The target is an ABM domain-containing protein.

Target sequence: MPFGVVQEMPGVSEAEYRQVEKHLGPDRPPGLLAHVAGPTTTGGWRIINVWADEAAFRTFQSERLVRAAGLAAQEDGFDPAKAAHFSSVSVDGAEMPF

Starting minibinder: MKVRAIVWKLKEEDGNVYYVIVVKDRKTNEILAQAYVTEESLREEKPKLLFIGGWGVLEGLLSPSRRRKVRRLIRKEARVLKEELEELER

Predicted complex (target, then binder):
């Protein structure tokens, strides 16, 4: 059953998102069906994923995402207080009819 | 190049709704482009599609004309969603 993930990250910039993305690398995580992101109207960032199942997301989170955010937090231009937003999720899974 | 679109609807517990649109190559099943739009944005006269994602990597490898084609399909899917949303709200 597909598993949807929404990450709302107040105050996170595109540059900070790209710093985390750099540490995640180019290899597509197993089970990832979609990954999209963009600025919010409130000055933050939003990431939306669709995964093949929840376990695929939790594996990615624990094995890659937390580490990548931690590495980004050591770099210039990244506010270290922002790293926790990459671990914070609002989670709803529903497949669209169509 | 033959393509197909897939649309997912994600609903948060607080009621926010997002639509994720993915265009795949029909032969290879590779993701060529992806975008999302909020339901709130779909109600606006000109919805804002957001195309940024790290693992939609093949869009960056497409020729300019093919990139326009896949983005055009994403916009078409968003228009269909908008029209369906408006009909439900009548």
């Amino acid at each position: 059953m597909p598993f949807g993930v929404v990450q709302e990250m107040p105050g996170v910039s595109e540059a900070e998102y790209r710093q985390v993305e750099k540490h995640l690398g180019p290899d597509r995580p197993p089970g990832l069906l979609a990954h999209v992101a963009g600025p919010t109207t409130t000055g933050g960032w939003r990431i939306i994923n669709v995964w093949a199942d929840e376990a695929a997301f939790r594996t990615f989170q624990s094995e890659r995402l937390v580490r990548a955010a931690g590495l980004a937090a050591q770099e210039d231009g990244f506010d270290p207080a922002k790293a926790a937003h990459f671990s914070s999720v609002s989670v709803d899974g529903a497949e669209m009819p169509f | 190049m033959k393509v197909r679109a897939i649309v997912w609807k994600l609903k948060e517990e607080d009621g926010n709704v997002y639509y994720v649109i993915v265009v795949k190559d029909r032969k290879t099943n590779e993701i060529l482009a992806q975008a999302y739009v909020t339901e709130e944005s779909l109600r606006e006269e000109k919805p804002k599609l957001l195309f940024i994602g790290g693992w939609g990597v093949l869009e960056g490898l497409l020729s300019p004309s093919r990139r326009r084609k896949v983005r055009r399909l994403i916009r078409k899917e968003a228009r269909v969603l908008k029209e369906e949303l408006e009909e439900l709200e009548r």

All structures and effects here come from comparing computed models of the complex, not from measurements.

The F51E mutant is predicted to bind the target about as well as the starting design. The binder's Phe51 lies in a loop with no steady hold on the target, and glutamate there only grazes target Ala37, so there is probably little to gain or lose. The starting design remains the template, the best design so far and the one each new mutant is made from.

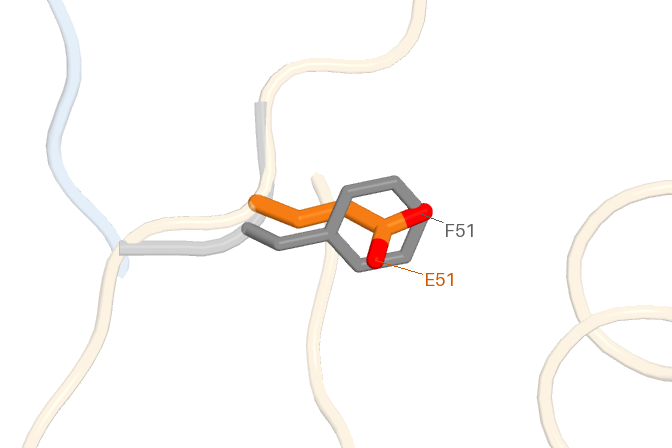
F51E, with the old side chain gray and the new one orange; target residues, otherwise blue, are too distant to be drawn. Dashes in these pictures mark polar contacts in a single prediction; the discussion ignores those that don't recur across predictions.

With L10H, predicted affinity for the target worsens sharply. Leu10, on the binder's first strand, rests against target Gly4, whereas the histidine mutant cannot be placed on the target with confidence. Glycine leaves room for a partner's hydrophobic side chain, and a polar ring may suit that space poorly. The template keeps leucine.

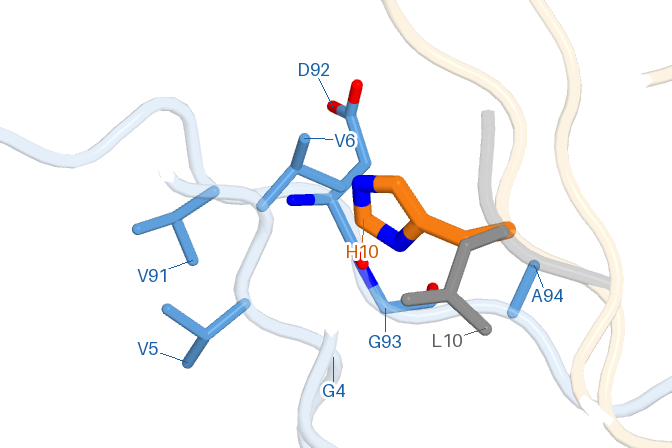
L10H laid onto the template's pose, near target Gly4 to Val6 and Val91 to Ala94.

Put simply, V22I is expected to make this binder stick less tightly. Val22, on the second strand, brushes target Leu33 and Ala34, and isoleucine settles against Ala34. Binder Leu10 and Ile52 gain contacts, but Tyr36 leaves target Ala37 and Ile52 leaves target Trp45. The extra bulk may shift how the binder sits, and valine stays.

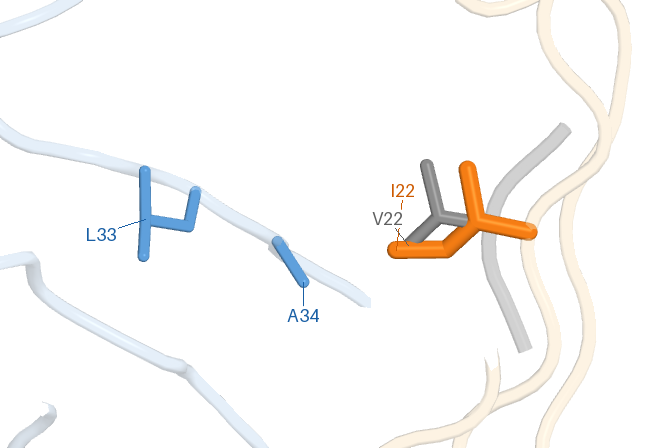
V22I beside target Leu33 and Ala34.

E77A is a predicted gain for binding. Glu77, on the binder's second helix, has no lasting target contact, while alanine meets target Met96 and Phe98. Binder Arg4 also gains a salt bridge to target Glu95, and binder Ala5 a backbone hydrogen bond to Met96. Further along, binder Glu12 loses its hydrogen bond to target Ser90, and binder Glu13 is no longer near the like charge of target Asp92. Removing a carboxylate plausibly lets the target's hydrophobic tail lie against the helix. This mutant becomes the template.

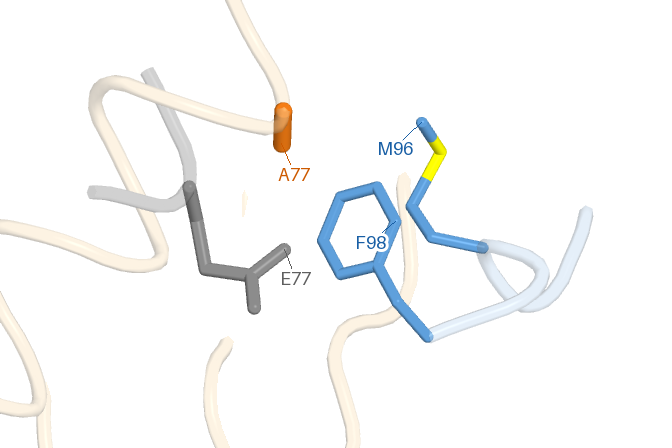
E77A with target Met96 and Phe98.

The E12W mutant is predicted to bind less avidly than the template. Glu12, on the first strand, now lies against target Val6 and Val89 and hydrogen-bonds to Ser87. Tryptophan preserves these contacts and reaches target Glu8, but binder Tyr36 loses both its hydrogen bond and its packing with target Arg46. The large ring seems to fit at another residue's expense, so it is not kept.

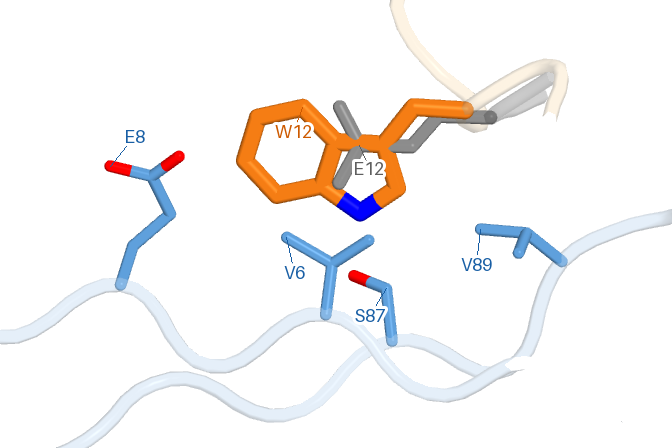
E12W among target Val6, Glu8, Ser87 and Val89.

The A5V mutant binds the target better in the models. Like alanine, valine at this first-strand position touches target Met96 and hydrogen-bonds to its backbone, but it also reaches target Phe98, which loses contact with binder Ala77 and Val80. Valine's larger hydrophobic surface and its preference for strands could both contribute. A5V joins E77A in the template.

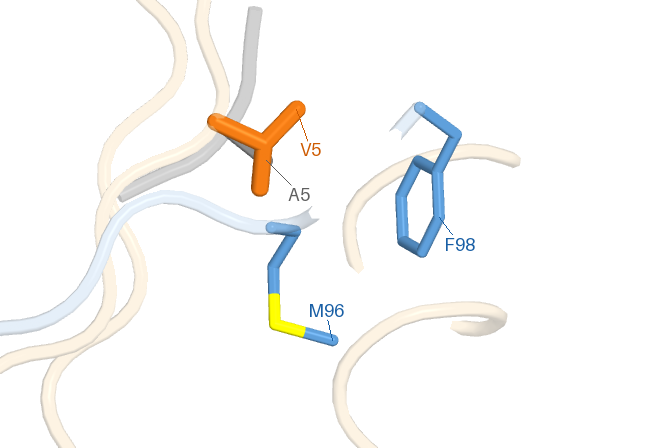
A5V with target Met96 and Phe98.

For Y18W, computed affinity falls steeply. Tyr18, on the second strand, spans target Val6, Arg46 and Ile48, and tryptophan gives up Val6. Binder Leu10, Glu12 and Val20 also lose their packing with target Gly4, Ser87 and Ile48, respectively. Such scattered losses suggest that the wider ring props the surfaces apart. Tyrosine stays.

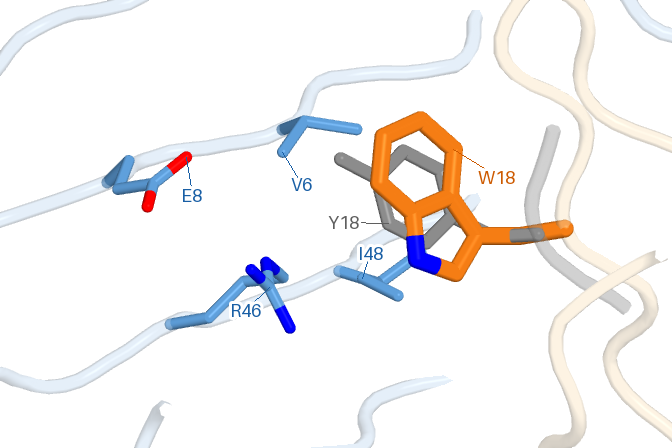
Y18W facing target Val6, Glu8, Arg46 and Ile48.

G56L makes the modelled binder stick less tightly. Gly56, in a binder loop, skims target Pro26 and Arg28, and leucine presses against both. Other contacts appear, including binder Trp55 with target Glu21, but binder Val20 parts from target Ile48, and binder Tyr36 from target Ala37 and Arg46. Hydrophobic bulk here may pull the strands out of position. The template is unchanged.

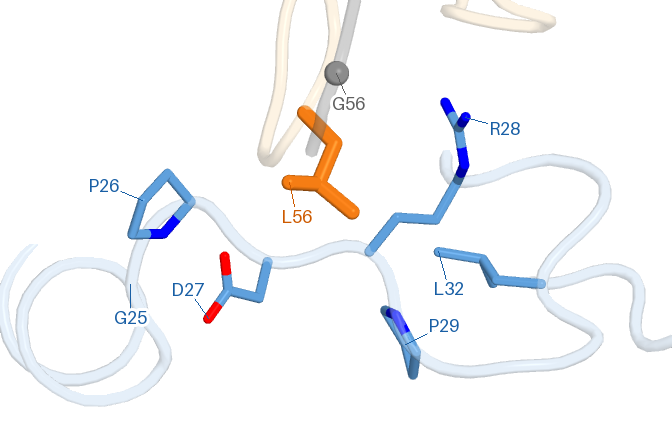
G56L beside target Gly25 to Pro29 and Leu32.

I31H is a predicted loss for binding. Ile31, in another binder loop, leans on target Arg28. Histidine keeps that contact and adds a hydrogen bond, while binder Glu12 loses packing with target Ser87. A hydrogen bond formed in competition with water often earns little, and a nonpolar neighbour may better suit the arginine's hydrocarbon stem. Isoleucine stays.

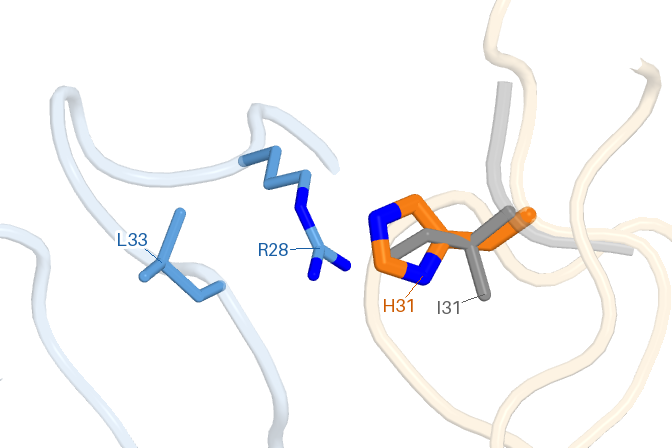
I31H near target Arg28 and Leu33.

The E12V mutant is expected to bind about as well as the template. Valine stays against target Ser87 and Val89 but gives up Val6 and the hydrogen bond to Ser87, while binder Tyr18 gains a hydrogen bond to target Arg46. Glutamate's charge and hydrogen bond therefore appear replaceable. With no clear advantage, the mutation is not carried forward.

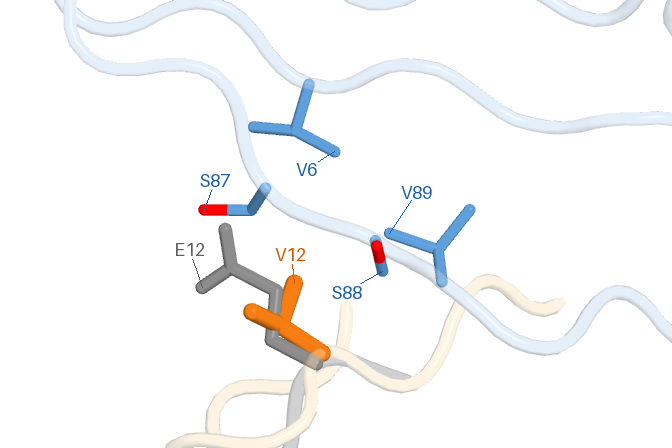
E12V with target Val6, Ser87, Ser88 and Val89.

The Q34F mutant is predicted to bind worse. Gln34, on the binder's third strand, lies along target His35 and Val36 and hydrogen-bonds to the His35 backbone. Phenylalanine adds contact with target Ala34 but cannot make that bond. Binder Tyr36 also lets go of target Arg46, although the backbone of binder Gly56 gains a hydrogen bond to target Arg28. The gains apparently do not cover the losses, and glutamine stays.

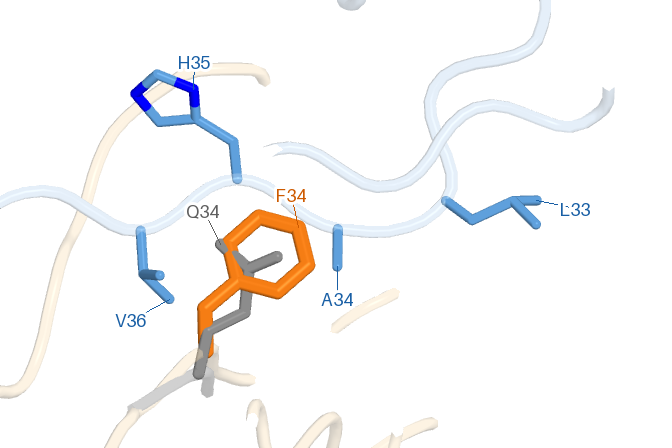
Q34F alongside target Leu33, Ala34, His35 and Val36.

With V7S, modelled affinity worsens. The backbone hydrogen bond from this first-strand position to target Ala94 survives, but serine loses valine's contact with target Met96, which binder Leu81 now touches. A small polar side chain is probably a poorer partner for methionine, so the template keeps valine.

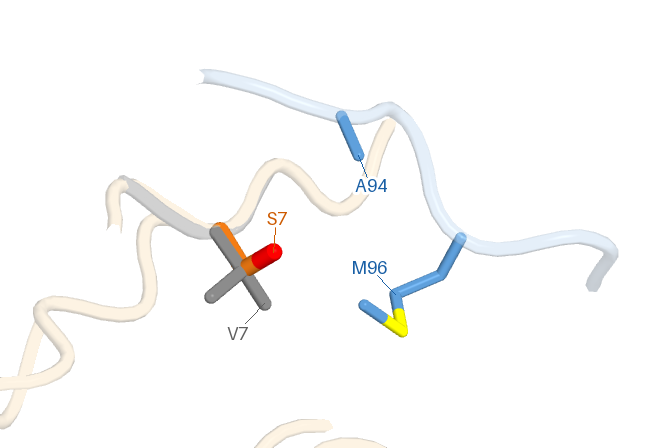
V7S next to target Ala94 and Met96.

K76E is expected to leave the binder sticking much as before. On the second helix, lysine and glutamate both rest against target Phe98. Since reversing the charge matters little, the contact probably uses the hydrocarbon portion that both side chains have. Lysine is retained.

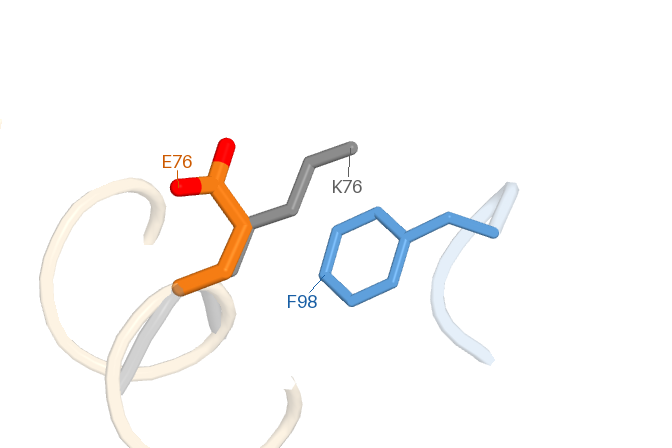
K76E beside target Phe98.

E12N is a large loss for predicted binding. Where binder Glu12 fits against target Val6, Ser87 and Val89 and hydrogen-bonds to Ser87, asparagine makes only glancing contact with Ser87, Ser88 and Val89. Valine is tolerated without that hydrogen bond, so the likelier cause is the lost packing with Ser87 and Val89. Glutamate stays.

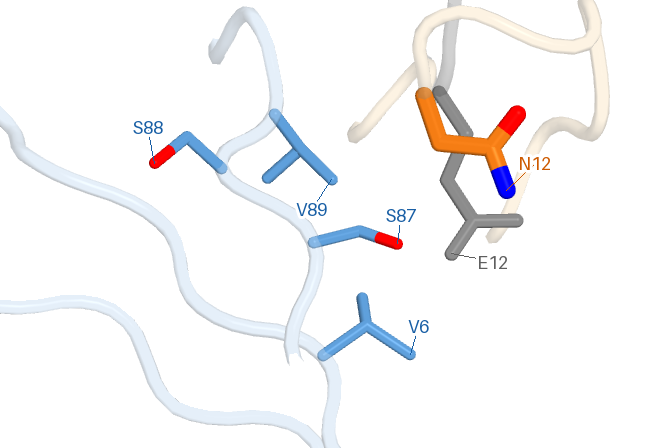
E12N with target Val6, Ser87, Ser88 and Val89.

The K9R mutant is predicted to bind about as avidly as the template. This first-strand position hydrogen-bonds to target Asp92 backbone to backbone, which either side chain allows, and the swap preserves the positive charge. The template is unchanged.

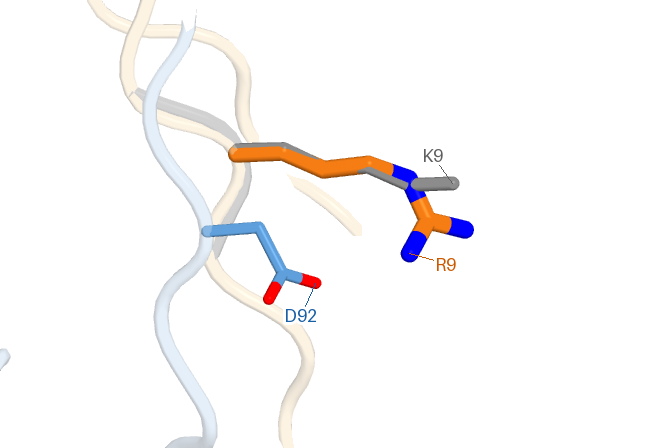
K9R opposite target Asp92.

The I31K mutant binds far worse in the models. Lysine loses isoleucine's contact with target Arg28 and only brushes target Leu33, Ala34 and His35, while binder Tyr36 loses packing with target Arg46. As with histidine, a polar replacement seems unwelcome, and repulsion from Arg28 may add to the cost. Isoleucine again stays.

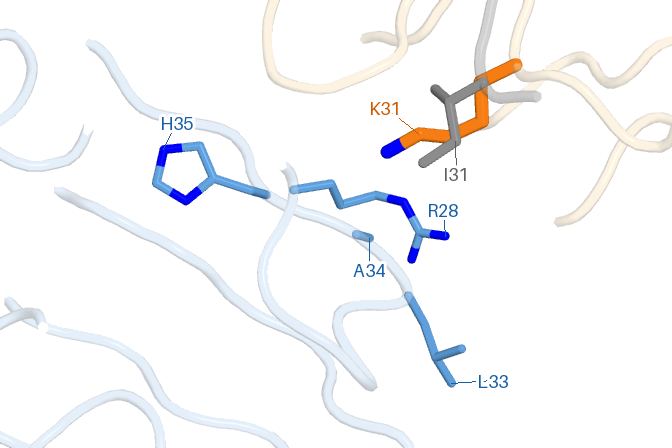
I31K near target Arg28, Leu33, Ala34 and His35.

For G56D, predicted affinity improves. Glycine skims target Pro26 and Arg28, and aspartate just grazes Arg28, so direct contact does not explain the result. The neighbouring binder Trp55 does gain packing with target Asp27. Unlike leucine, a short acidic side chain may be attracted to Arg28 and settle the loop without disturbing the strands. G56D enters the template.

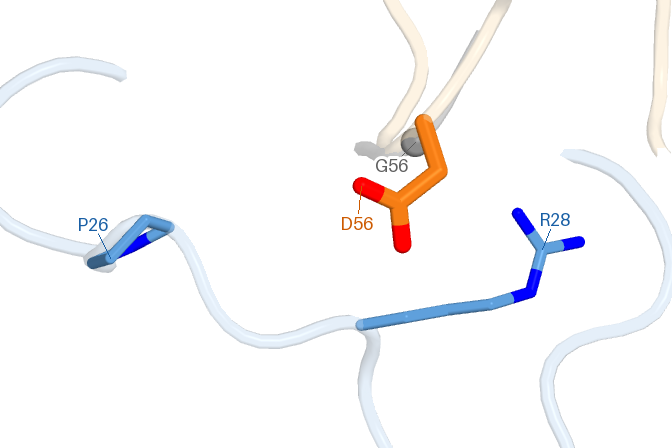
G56D beside target Pro26 and Arg28.

Put simply, Y36V is predicted to make the binder stick far less tightly. Tyr36, on the third strand, covers target Val36, Ala37, Arg46 and Ile48 and hydrogen-bonds to Arg46, whereas valine reaches only target Val36. Binder Leu10, Glu12 and Tyr18 also lose contacts, and gains at binder Ile52, Asp56 and Leu81 do not compensate. The tyrosine appears to seat much of the interface, and it is kept.

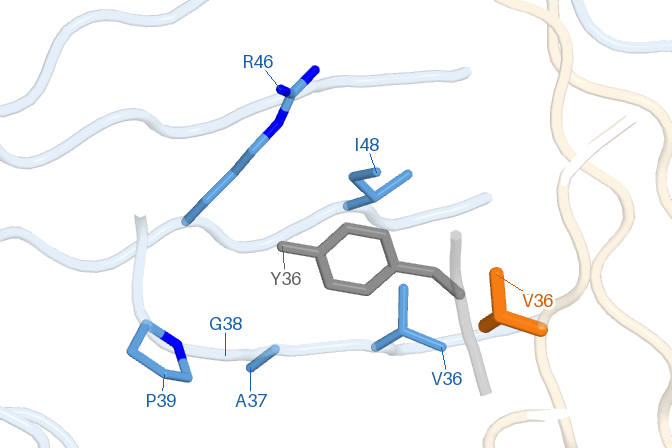
Y36V facing target Val36 to Pro39, Arg46 and Ile48.

The best design overall is A5V+G56D+E77A, which has a confidently modelled interface and is predicted to bind far better than the start.

Final sequence: MKVRVIVWKLKEEDGNVYYVIVVKDRKTNEILAQAYVTEESLREEKPKLLFIGGWDVLEGLLSPSRRRKVRRLIRKAARVLKEELEELER

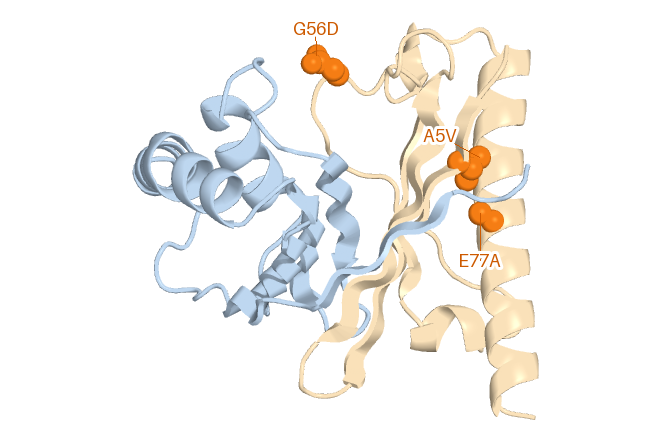
The whole final complex, with the target pale blue, the binder pale orange and the side chains of A5V+G56D+E77A as orange spheres.

The predictions favor a binder whose first strand pairs with the target's backbone, using positions 5, 7, 9 and 11 against target Met96, Ala94, Asp92 and Ser90. Around target Met96 and Phe98 they favor compact nonpolar side chains: valine at binder positions 5 and 7, and alanine at 77. Across the target's sheet, they favor binder Leu10, Tyr18 and Tyr36, with Gln34 bonding to the backbone of target His35. Position 12 needs to lie snugly against target Ser87 and Val89 without great bulk, as glutamate and valine do.

Near target Arg28, the preferred binder residues are isoleucine at 31 and aspartate at 56. Binder Trp8, Ile52 and Trp55 also make broad modelled contacts, though no mutant tests them, while positions 9, 51 and 76 tolerate the swaps tried. The predictions argue against polar side chains at 7, 10 and 31, asparagine at 12, a small side chain at 36, and added hydrophobic bulk at 18, 22, 34 and 56. A larger residue often makes a new local contact while loosening the fit around target Ala37, Arg46 and Ile48, and the models favor preserving that fit.